The site on L-fucose mutarotase considered here poses a problem of mixed chemistry. A helix and the loop that follows it place small nonpolar side chains among charged ones, so a binder has to cover greasy surface without leaving nearby charges stranded away from water. The binder is a helical miniprotein of 94 residues. All structures and binding outcomes below are computed predictions, not measurements.

Target sequence: MLKGIPTRIGSDLLKALADMGHGDLIIIADDFYPPITKTPGGVSIQAKGNTAAEMIEDILKLMPLDVDYCEHPVEYMVPDQDAGVSMDRPKVWDDAVEAVVRNGYAPKIVGEIERTKFYEKAGKAYVTVCTSERQPYGCFILQKGVL

Starting design, which serves as the first lead: QSLEEKARRLRRLFRAVASYVGNPEGLERVAERNIEQLAQGADQLEQILFAYFLAEYRGDAQAEEQARQATRQFLEQNLSEDDAQELYDLMFNQ

Structure prediction before any mutation:
Amino acid sequence: MLKGIPTRIGSDLLKALADMGHGDLIIIADDFYPPITKTPGGVSIQAKGNTAAEMIEDILKLMPLDVDYCEHPVEYMVPDQDAGVSMDRPKVWDDAVEAVVRNGYAPKIVGEIERTKFYEKAGKAYVTVCTSERQPYGCFILQKGVL
Amino acid sequence: QSLEEKARRLRRLFRAVASYVGNPEGLERVAERNIEQLAQGADQLEQILFAYFLAEYRGDAQAEEQARQATRQFLEQNLSEDDAQELYDLMFNQ
Repeated sequence: MLKGIPTRIGSDLLKALADMGHGDLIIIADDFYPPITKTPGGVSIQAKGNTAAEMIEDILKLMPLDVDYCEHPVEYMVPDQDAGVSMDRPKVWDDAVEAVVRNGYAPKIVGEIERTKFYEKAGKAYVTVCTSERQPYGCFILQKGVL
Repeated sequence: QSLEEKARRLRRLFRAVASYVGNPEGLERVAERNIEQLAQGADQLEQILFAYFLAEYRGDAQAEEQARQATRQFLEQNLSEDDAQELYDLMFNQ
């Protein structure tokens, strides 16, 4: 164990976070997400045993968000508007907003992205973190900023 | 958890609040002047401010007003009358 590194951050994830550049994307994926299909050329990292919000909170202790160049450097997946989905707001979205706020960011930097557009954007991601998140639509895109 | 750690938690929360207000420097100054008193109740204040952030984020005006009133009550219970009013105004009336 290294001092100052959250215990949820394994060596593979630590390397990925260090290698990411300004504007690069990291996906925080629920337990159902197919990382190889959605990001064929990207890196997939297993973080089973953790929720999405737990991983977000610990990643943001190390990785800055792109608040200077991006309106929503954190985005959560929502159903496509034309899919006819009606559902209660999943708690995982609020848990993620709390993780963002605990890291000193305003809630307004968190935005929504429809499922189809999520997958399109995810095709450009540097890394996908595969969590054990079981709540529906518990998938997120984070954009790395600068210190 | 030490009082120093609680104060660091609150400083991060007040930085997030500062992004919403018309006088962010004034807000951070008054919060810092009172940080030790605020940190005594850090868990309670954190819960109240999370309720405020989530209500604002959801567009829930009733929940937002309830969280603002809970904030006022917390500040009045923990700070001088003048500092409680000043901090409340910097947070919500700018």

## Design 1: F53Y

F53, on the binder's second helix, rests against the target's V101 and P107. As far as binding goes, F53Y is predicted to be detrimental. The variant cannot be placed reliably on the target. The added hydroxyl may be awkward to fit between these nonpolar residues.

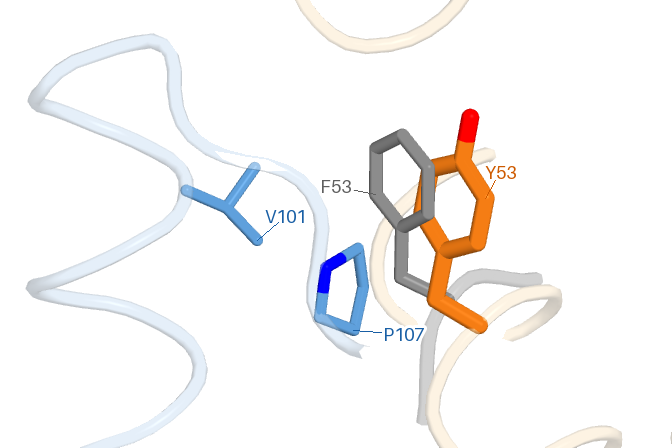
F53Y near target V101 and P107, overlaid on the earlier pose, with the old side chain gray, the new one orange and target residues blue. These views use one predicted model apiece and draw its polar contacts as dashes; some don't hold up in repeat predictions, and the text doesn't count them.

## Design 2: A16L and F50R

A16, on the first helix, touches target G104, while F50, on the second, covers target E98, V101 and R102. The double variant is predicted to perform worse than the current lead. Its placement is uncertain. Leucine might crowd the loop, or arginine might repel R102, but the edits cannot be judged separately.

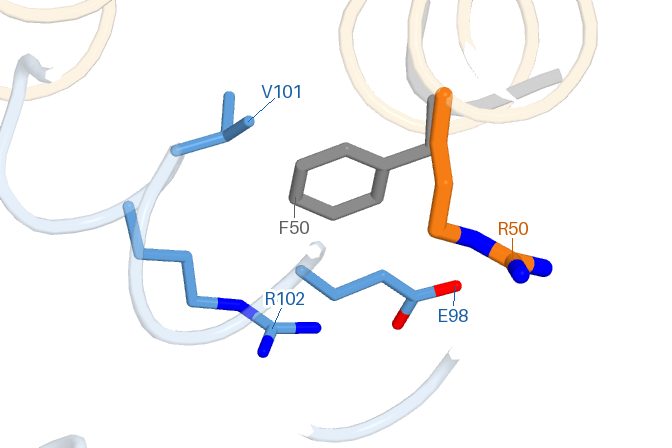
F50R near target E98, V101 and R102, overlaid on the earlier pose.

## Design 3: L54A

L54 lies along the target helix at D94, V97 and E98. The expected effect of L54A on affinity is detrimental. No dependable binding arrangement emerges, possibly because alanine is too short to cover that surface.

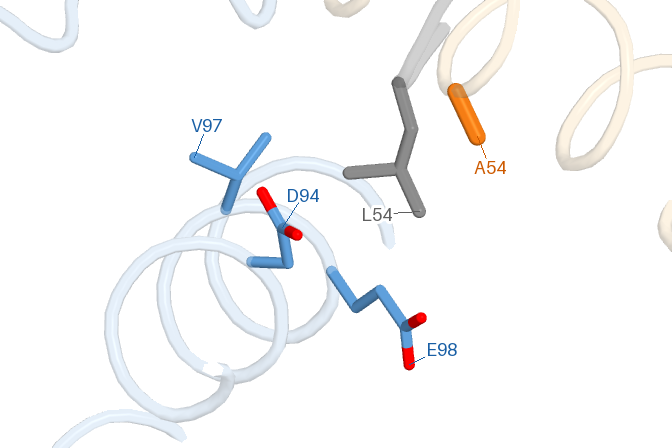
L54A beside target D94, V97 and E98.

## Design 4: F50A

F50 spans target E98, V101 and R102. For binding, F50A is predicted to be beneficial, and it gives the new lead. A50 only grazes V101, but the binder shifts. Its R12 trades a hydrogen bond to the R102 backbone for contact with Y105, L54 moves from D94 and V97 to V101, and Y57 hydrogen-bonds to D94. The bulky ring may have been preventing a better overall fit.

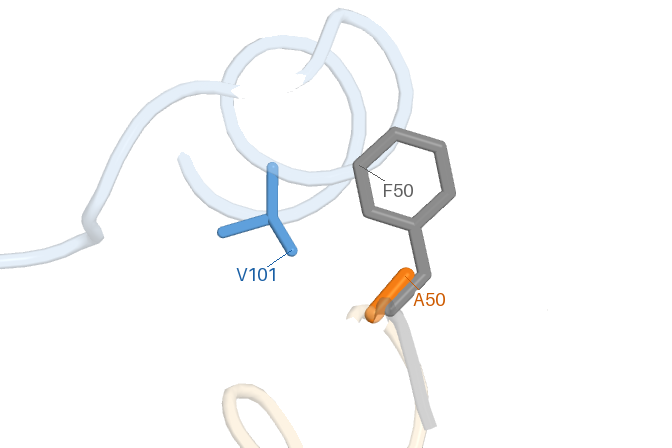
F50A near target V101, with the old binder overlaid on the new pose.

## Design 5: Y20L

In the current lead, Y20 on the first helix touches target A106 and K108 and hydrogen-bonds to the K108 backbone. The Y20L variant is predicted to perform far worse. It has no convincing pose. Leucine cannot make that bond and may suit this partly polar edge poorly.

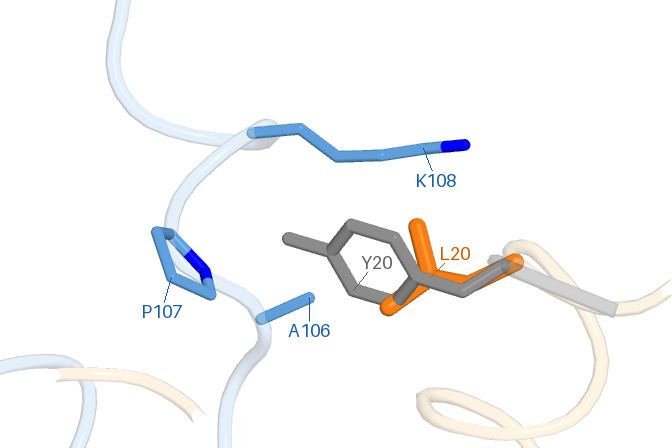
Y20L near target A106, P107 and K108, overlaid on the earlier pose.

## Design 6: R12E

R12, on the first helix, leans against target Y105. The computed effect of R12E on affinity is strongly detrimental. The binder's position becomes unclear. Backbone carbonyl oxygens around this end of the target helix plausibly favor a positive side chain over a negative one.

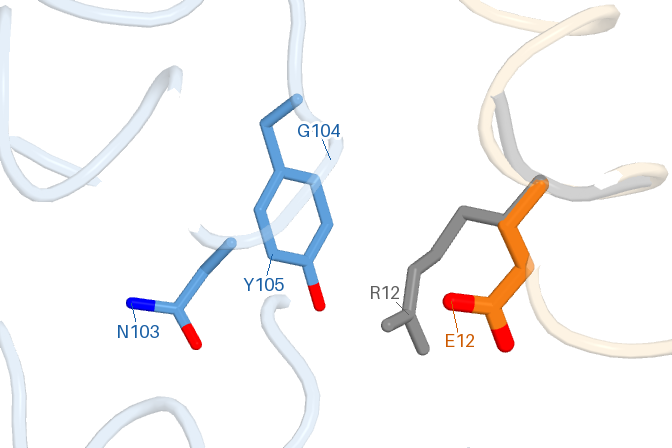
R12E near target N103, G104 and Y105, overlaid on the earlier pose.

## Design 7: R58K

R58, on the second helix, forms a salt bridge with target E98. As far as binding goes, R58K is predicted to be beneficial, and it joins F50A in the lead. Lysine keeps the same salt bridge, so the contacts do not explain the gain.

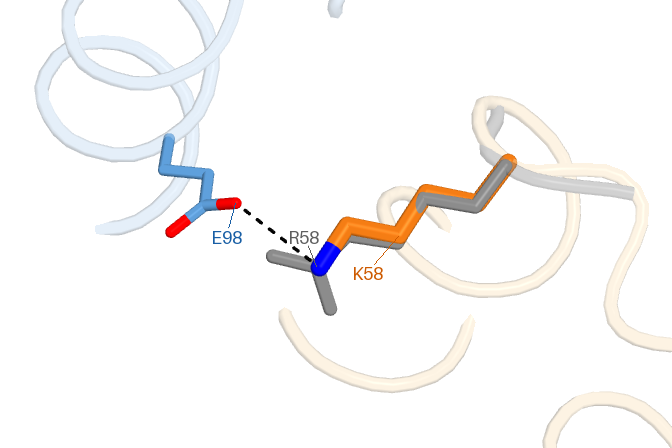
R58K beside target E98.

## Design 8: L13F

L13, on the first helix, touches target G104. The L13F variant is expected to bind far worse than the current lead. It cannot be positioned with confidence. Glycine lets a partner come close to the backbone, where there is probably little room for a rigid ring.

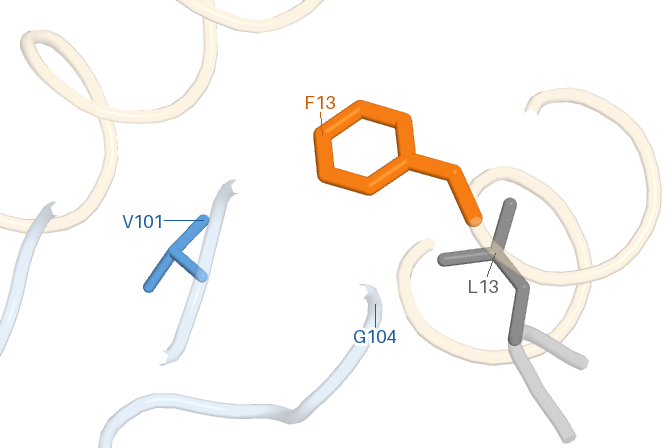
L13F beside target V101 and G104.

## Design 9: Y57Q

Y57, on the second helix, hydrogen-bonds to target R89 and D94 and lies against V97 and P107. The predicted effect of Y57Q on affinity is strongly detrimental. No reliable complex results. Glutamine can form hydrogen bonds, but it likely lacks the reach and broad nonpolar face that let tyrosine do both jobs.

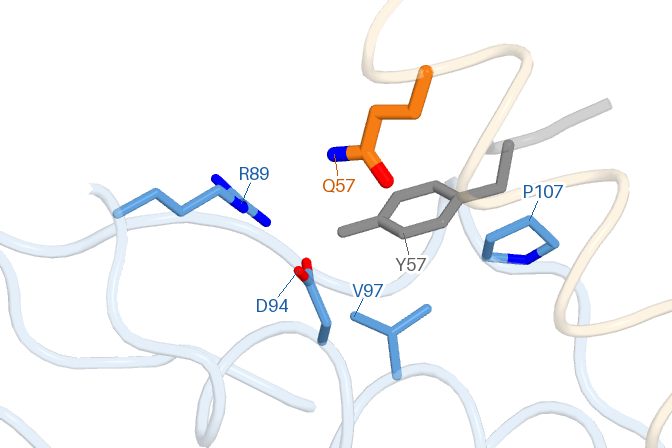
Y57Q beside target R89, D94, V97 and P107.

## Design 10: A50I

A50 contacts only target V101. For binding, A50I is predicted to be beneficial and is carried forward. Isoleucine reaches E98 as well, and the binder shifts again. Its R12 leaves Y105, touches N103 and regains the R102 backbone bond, while L13 meets V101. Binder A16 loses A106, and S19 loses a backbone hydrogen bond with K108. A medium aliphatic side chain seems to fill space without the bulk of phenylalanine.

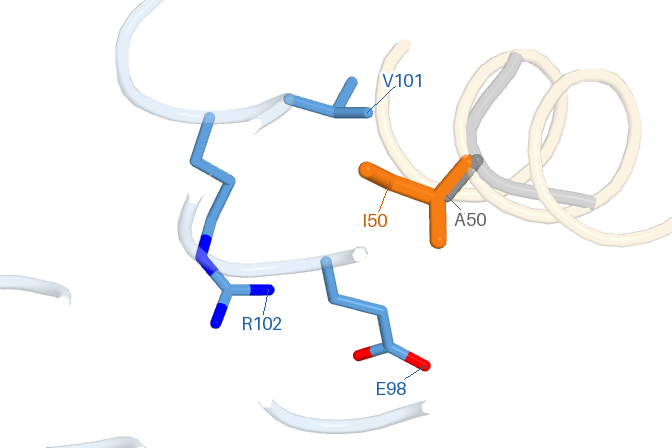
A50I near target E98, V101 and R102, with the old binder overlaid on the new pose.

## Design 11: I50L

I50 sits against target E98 and V101. The I50L variant is predicted to outperform the current lead and replaces it. Leucine keeps both contacts and adds R102. Branching farther from the backbone may improve its reach, and leucine also tends to favor helices more than isoleucine does.

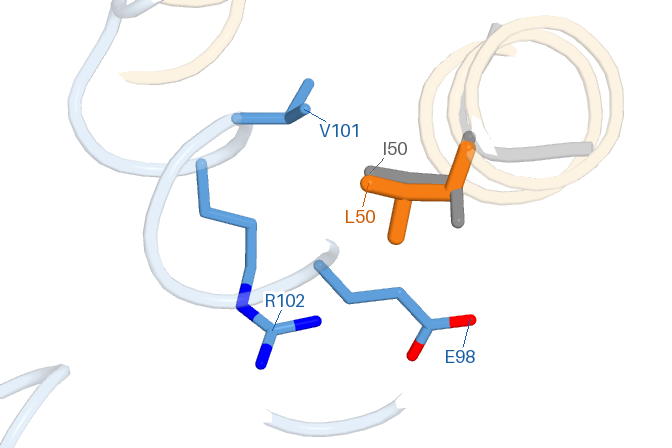
I50L beside target E98, V101 and R102.

## Design 12: E46Q

E46, on the second helix, lies against target R102. The expected effect of E46Q on affinity is strongly detrimental. The variant lacks a trustworthy pose. Because the edit keeps the shape but removes the charge, attraction to R102 probably matters, even without a modelled salt bridge.

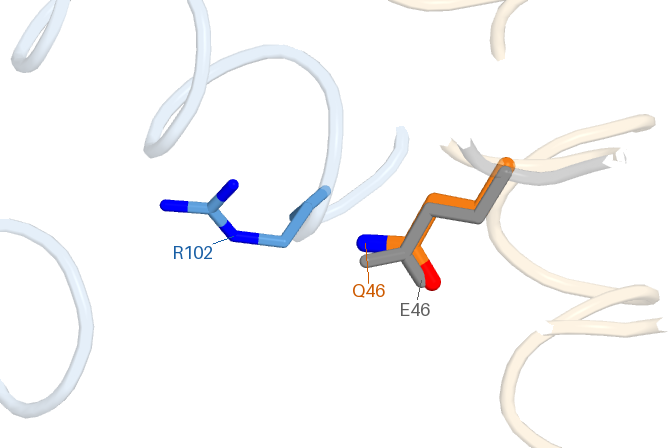
E46Q near target R102, overlaid on the earlier pose.

## Design 13: Q37R

Q37, on the second helix, makes no consistent contact with the target. As far as binding goes, Q37R is predicted to be neutral, and it is not kept. Arginine finds no steady partner either, which likely explains the indifference, although binder Y20 loses its bond to the K108 backbone.

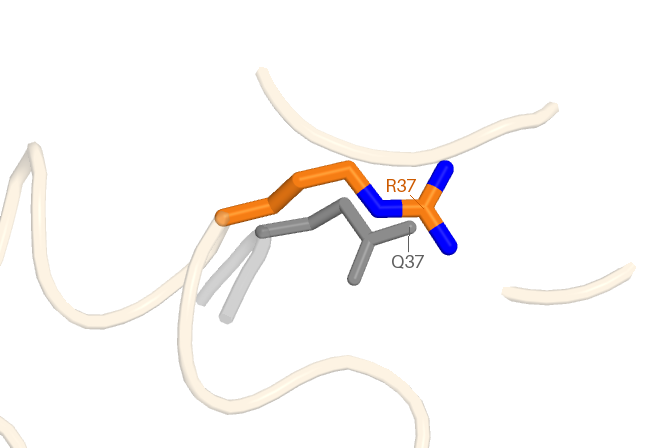
Q37R, with no target residue close enough to draw.

## Design 14: A16W

A16 now nestles against target G104 and Y105. The A16W variant is predicted to perform far worse than the current lead. Tryptophan touches V101, Y105, A106 and P107 and hydrogen-bonds to the Y105 backbone. However, binder R12 loses its R102 bond and N103 contact, and L13 loses V101. The large ring appears to wedge its neighbors away from the target.

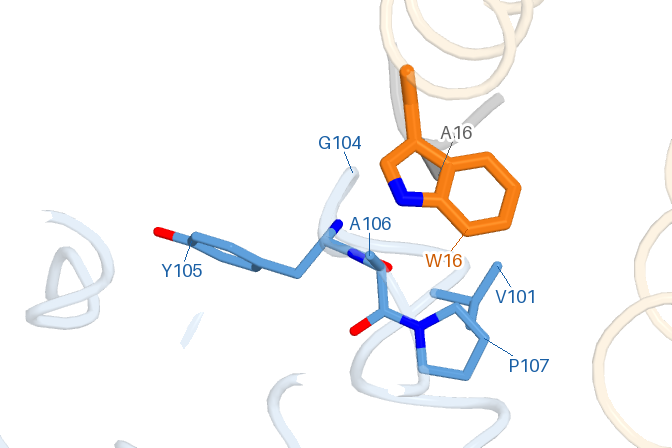
A16W beside target V101, G104, Y105, A106 and P107.

## Design 15: L54W

L54 rests on target D94 and V97. The computed effect of L54W on affinity is strongly detrimental. Tryptophan keeps both partners and adds a hydrogen bond to E98. Elsewhere, binder L50 loses R102, and the bonds from Y20 to the K108 backbone and Y57 to Y76 disappear. Taken with L54A, this suggests a space sized for a medium side chain.

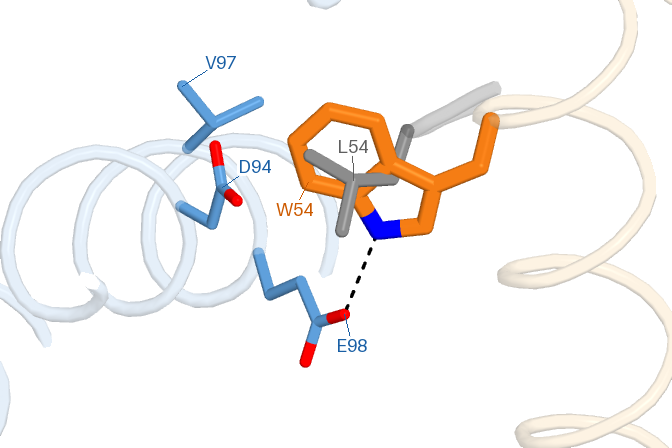
L54W beside target D94, V97 and E98.

## Design 16: Y57I

Y57 now touches target V97, P107 and V110 and hydrogen-bonds to Y76 and the V110 backbone. For binding, Y57I is predicted to be detrimental. Isoleucine retains only V97 and P107, while binder L54 gains E98 and L50 loses R102. Nonpolar contact alone apparently cannot replace a ring that carries a hydroxyl to the target's strands.

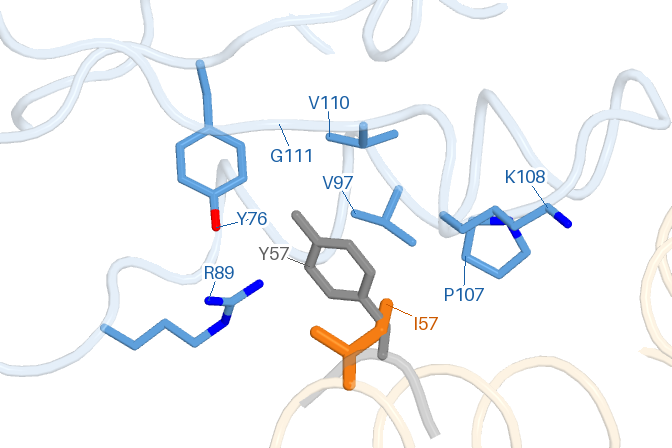
Y57I near target Y76, R89, V97, P107 and V110.

## Design 17: Y20Q and F53A

Y20 contacts target A106, P107 and K108 and bonds to the K108 backbone, while F53 covers target V101 and P107. The double variant is predicted to perform better than the current lead, and both edits are kept. Q20 retains A106 and P107 but loses K108, A53 keeps both partners, and binder Y57 now also rests against Y76. Less bulk around P107 may let the helices settle, though neither edit can be credited alone.

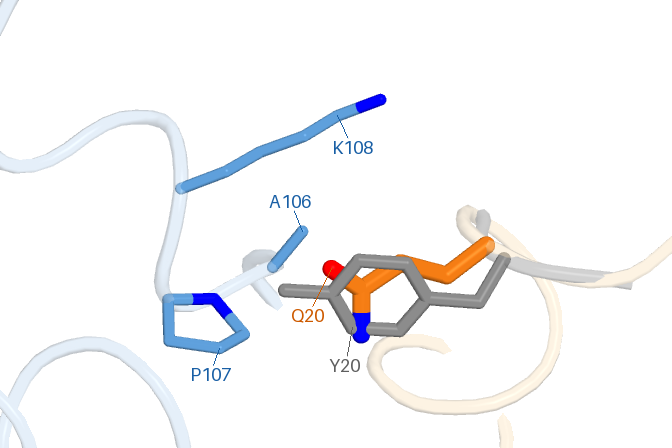
Y20Q beside target A106, P107 and K108.

## Design 18: E46W

E46 still sits against target R102. The predicted effect of E46W on affinity is strongly detrimental. Tryptophan keeps that contact, but binder L13 loses V101, L50 loses E98, and Y57 no longer rests against Y76. As with E46Q, the missing negative charge is a likely cause, here perhaps compounded by bulk.

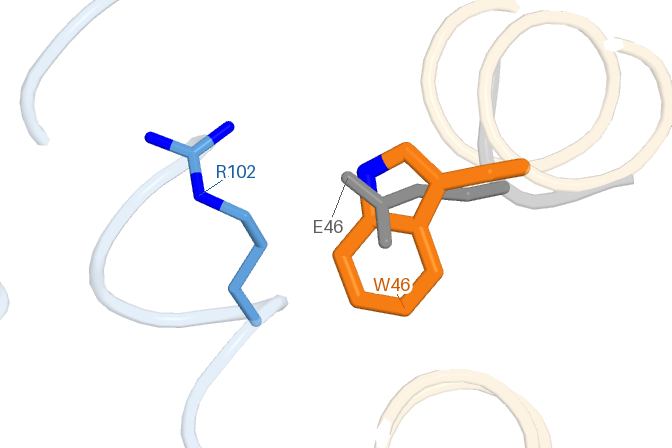
E46W beside target R102.

## What the target wants

The best design overall is design 17, which carries Y20Q, F50L, F53A and R58K. Its interface is modelled with confidence, and it is predicted to bind far better than the start.

Final sequence: QSLEEKARRLRRLFRAVASQVGNPEGLERVAERNIEQLAQGADQLEQILLAYALAEYKGDAQAEEQARQATRQFLEQNLSEDDAQELYDLMFNQ

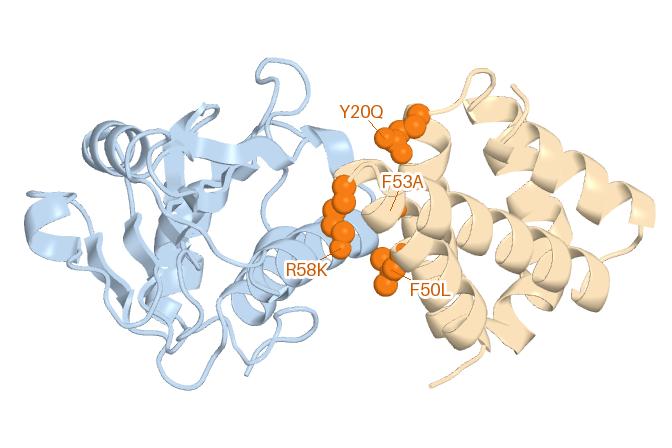
The final complex, with the target pale blue, the binder pale orange and side chains that differ from the start as orange spheres.

The predictions favor a close-fitting nonpolar center. Leucines at binder positions 13, 50 and 54 cover the target helix around V97 and V101, and a small alanine at 16 fits against G104 and Y105. Tyrosine at 57 joins nonpolar contact at V97 and P107 to hydrogen bonds with Y76 and the V110 backbone. Near P107, glutamine at 20 and alanine at 53 are favored as a pair.

At the rim, the predictions favor arginine at binder position 12 for the target's R102 backbone and glutamate at 46 beside its side chain. Lysine is preferred at 58, where it finally pairs with target D94 despite the like charge of nearby R89.

The changes to avoid are large rings at 13, 16, 46, 50 or 54, alanine at 54, leucine at 20, tyrosine at 53, loss of the tyrosine at 57, and reversal or removal of the charges at 12 and 46, respectively. On this surface, a side chain that gains contacts can still lower predicted affinity when its neighbors lose theirs.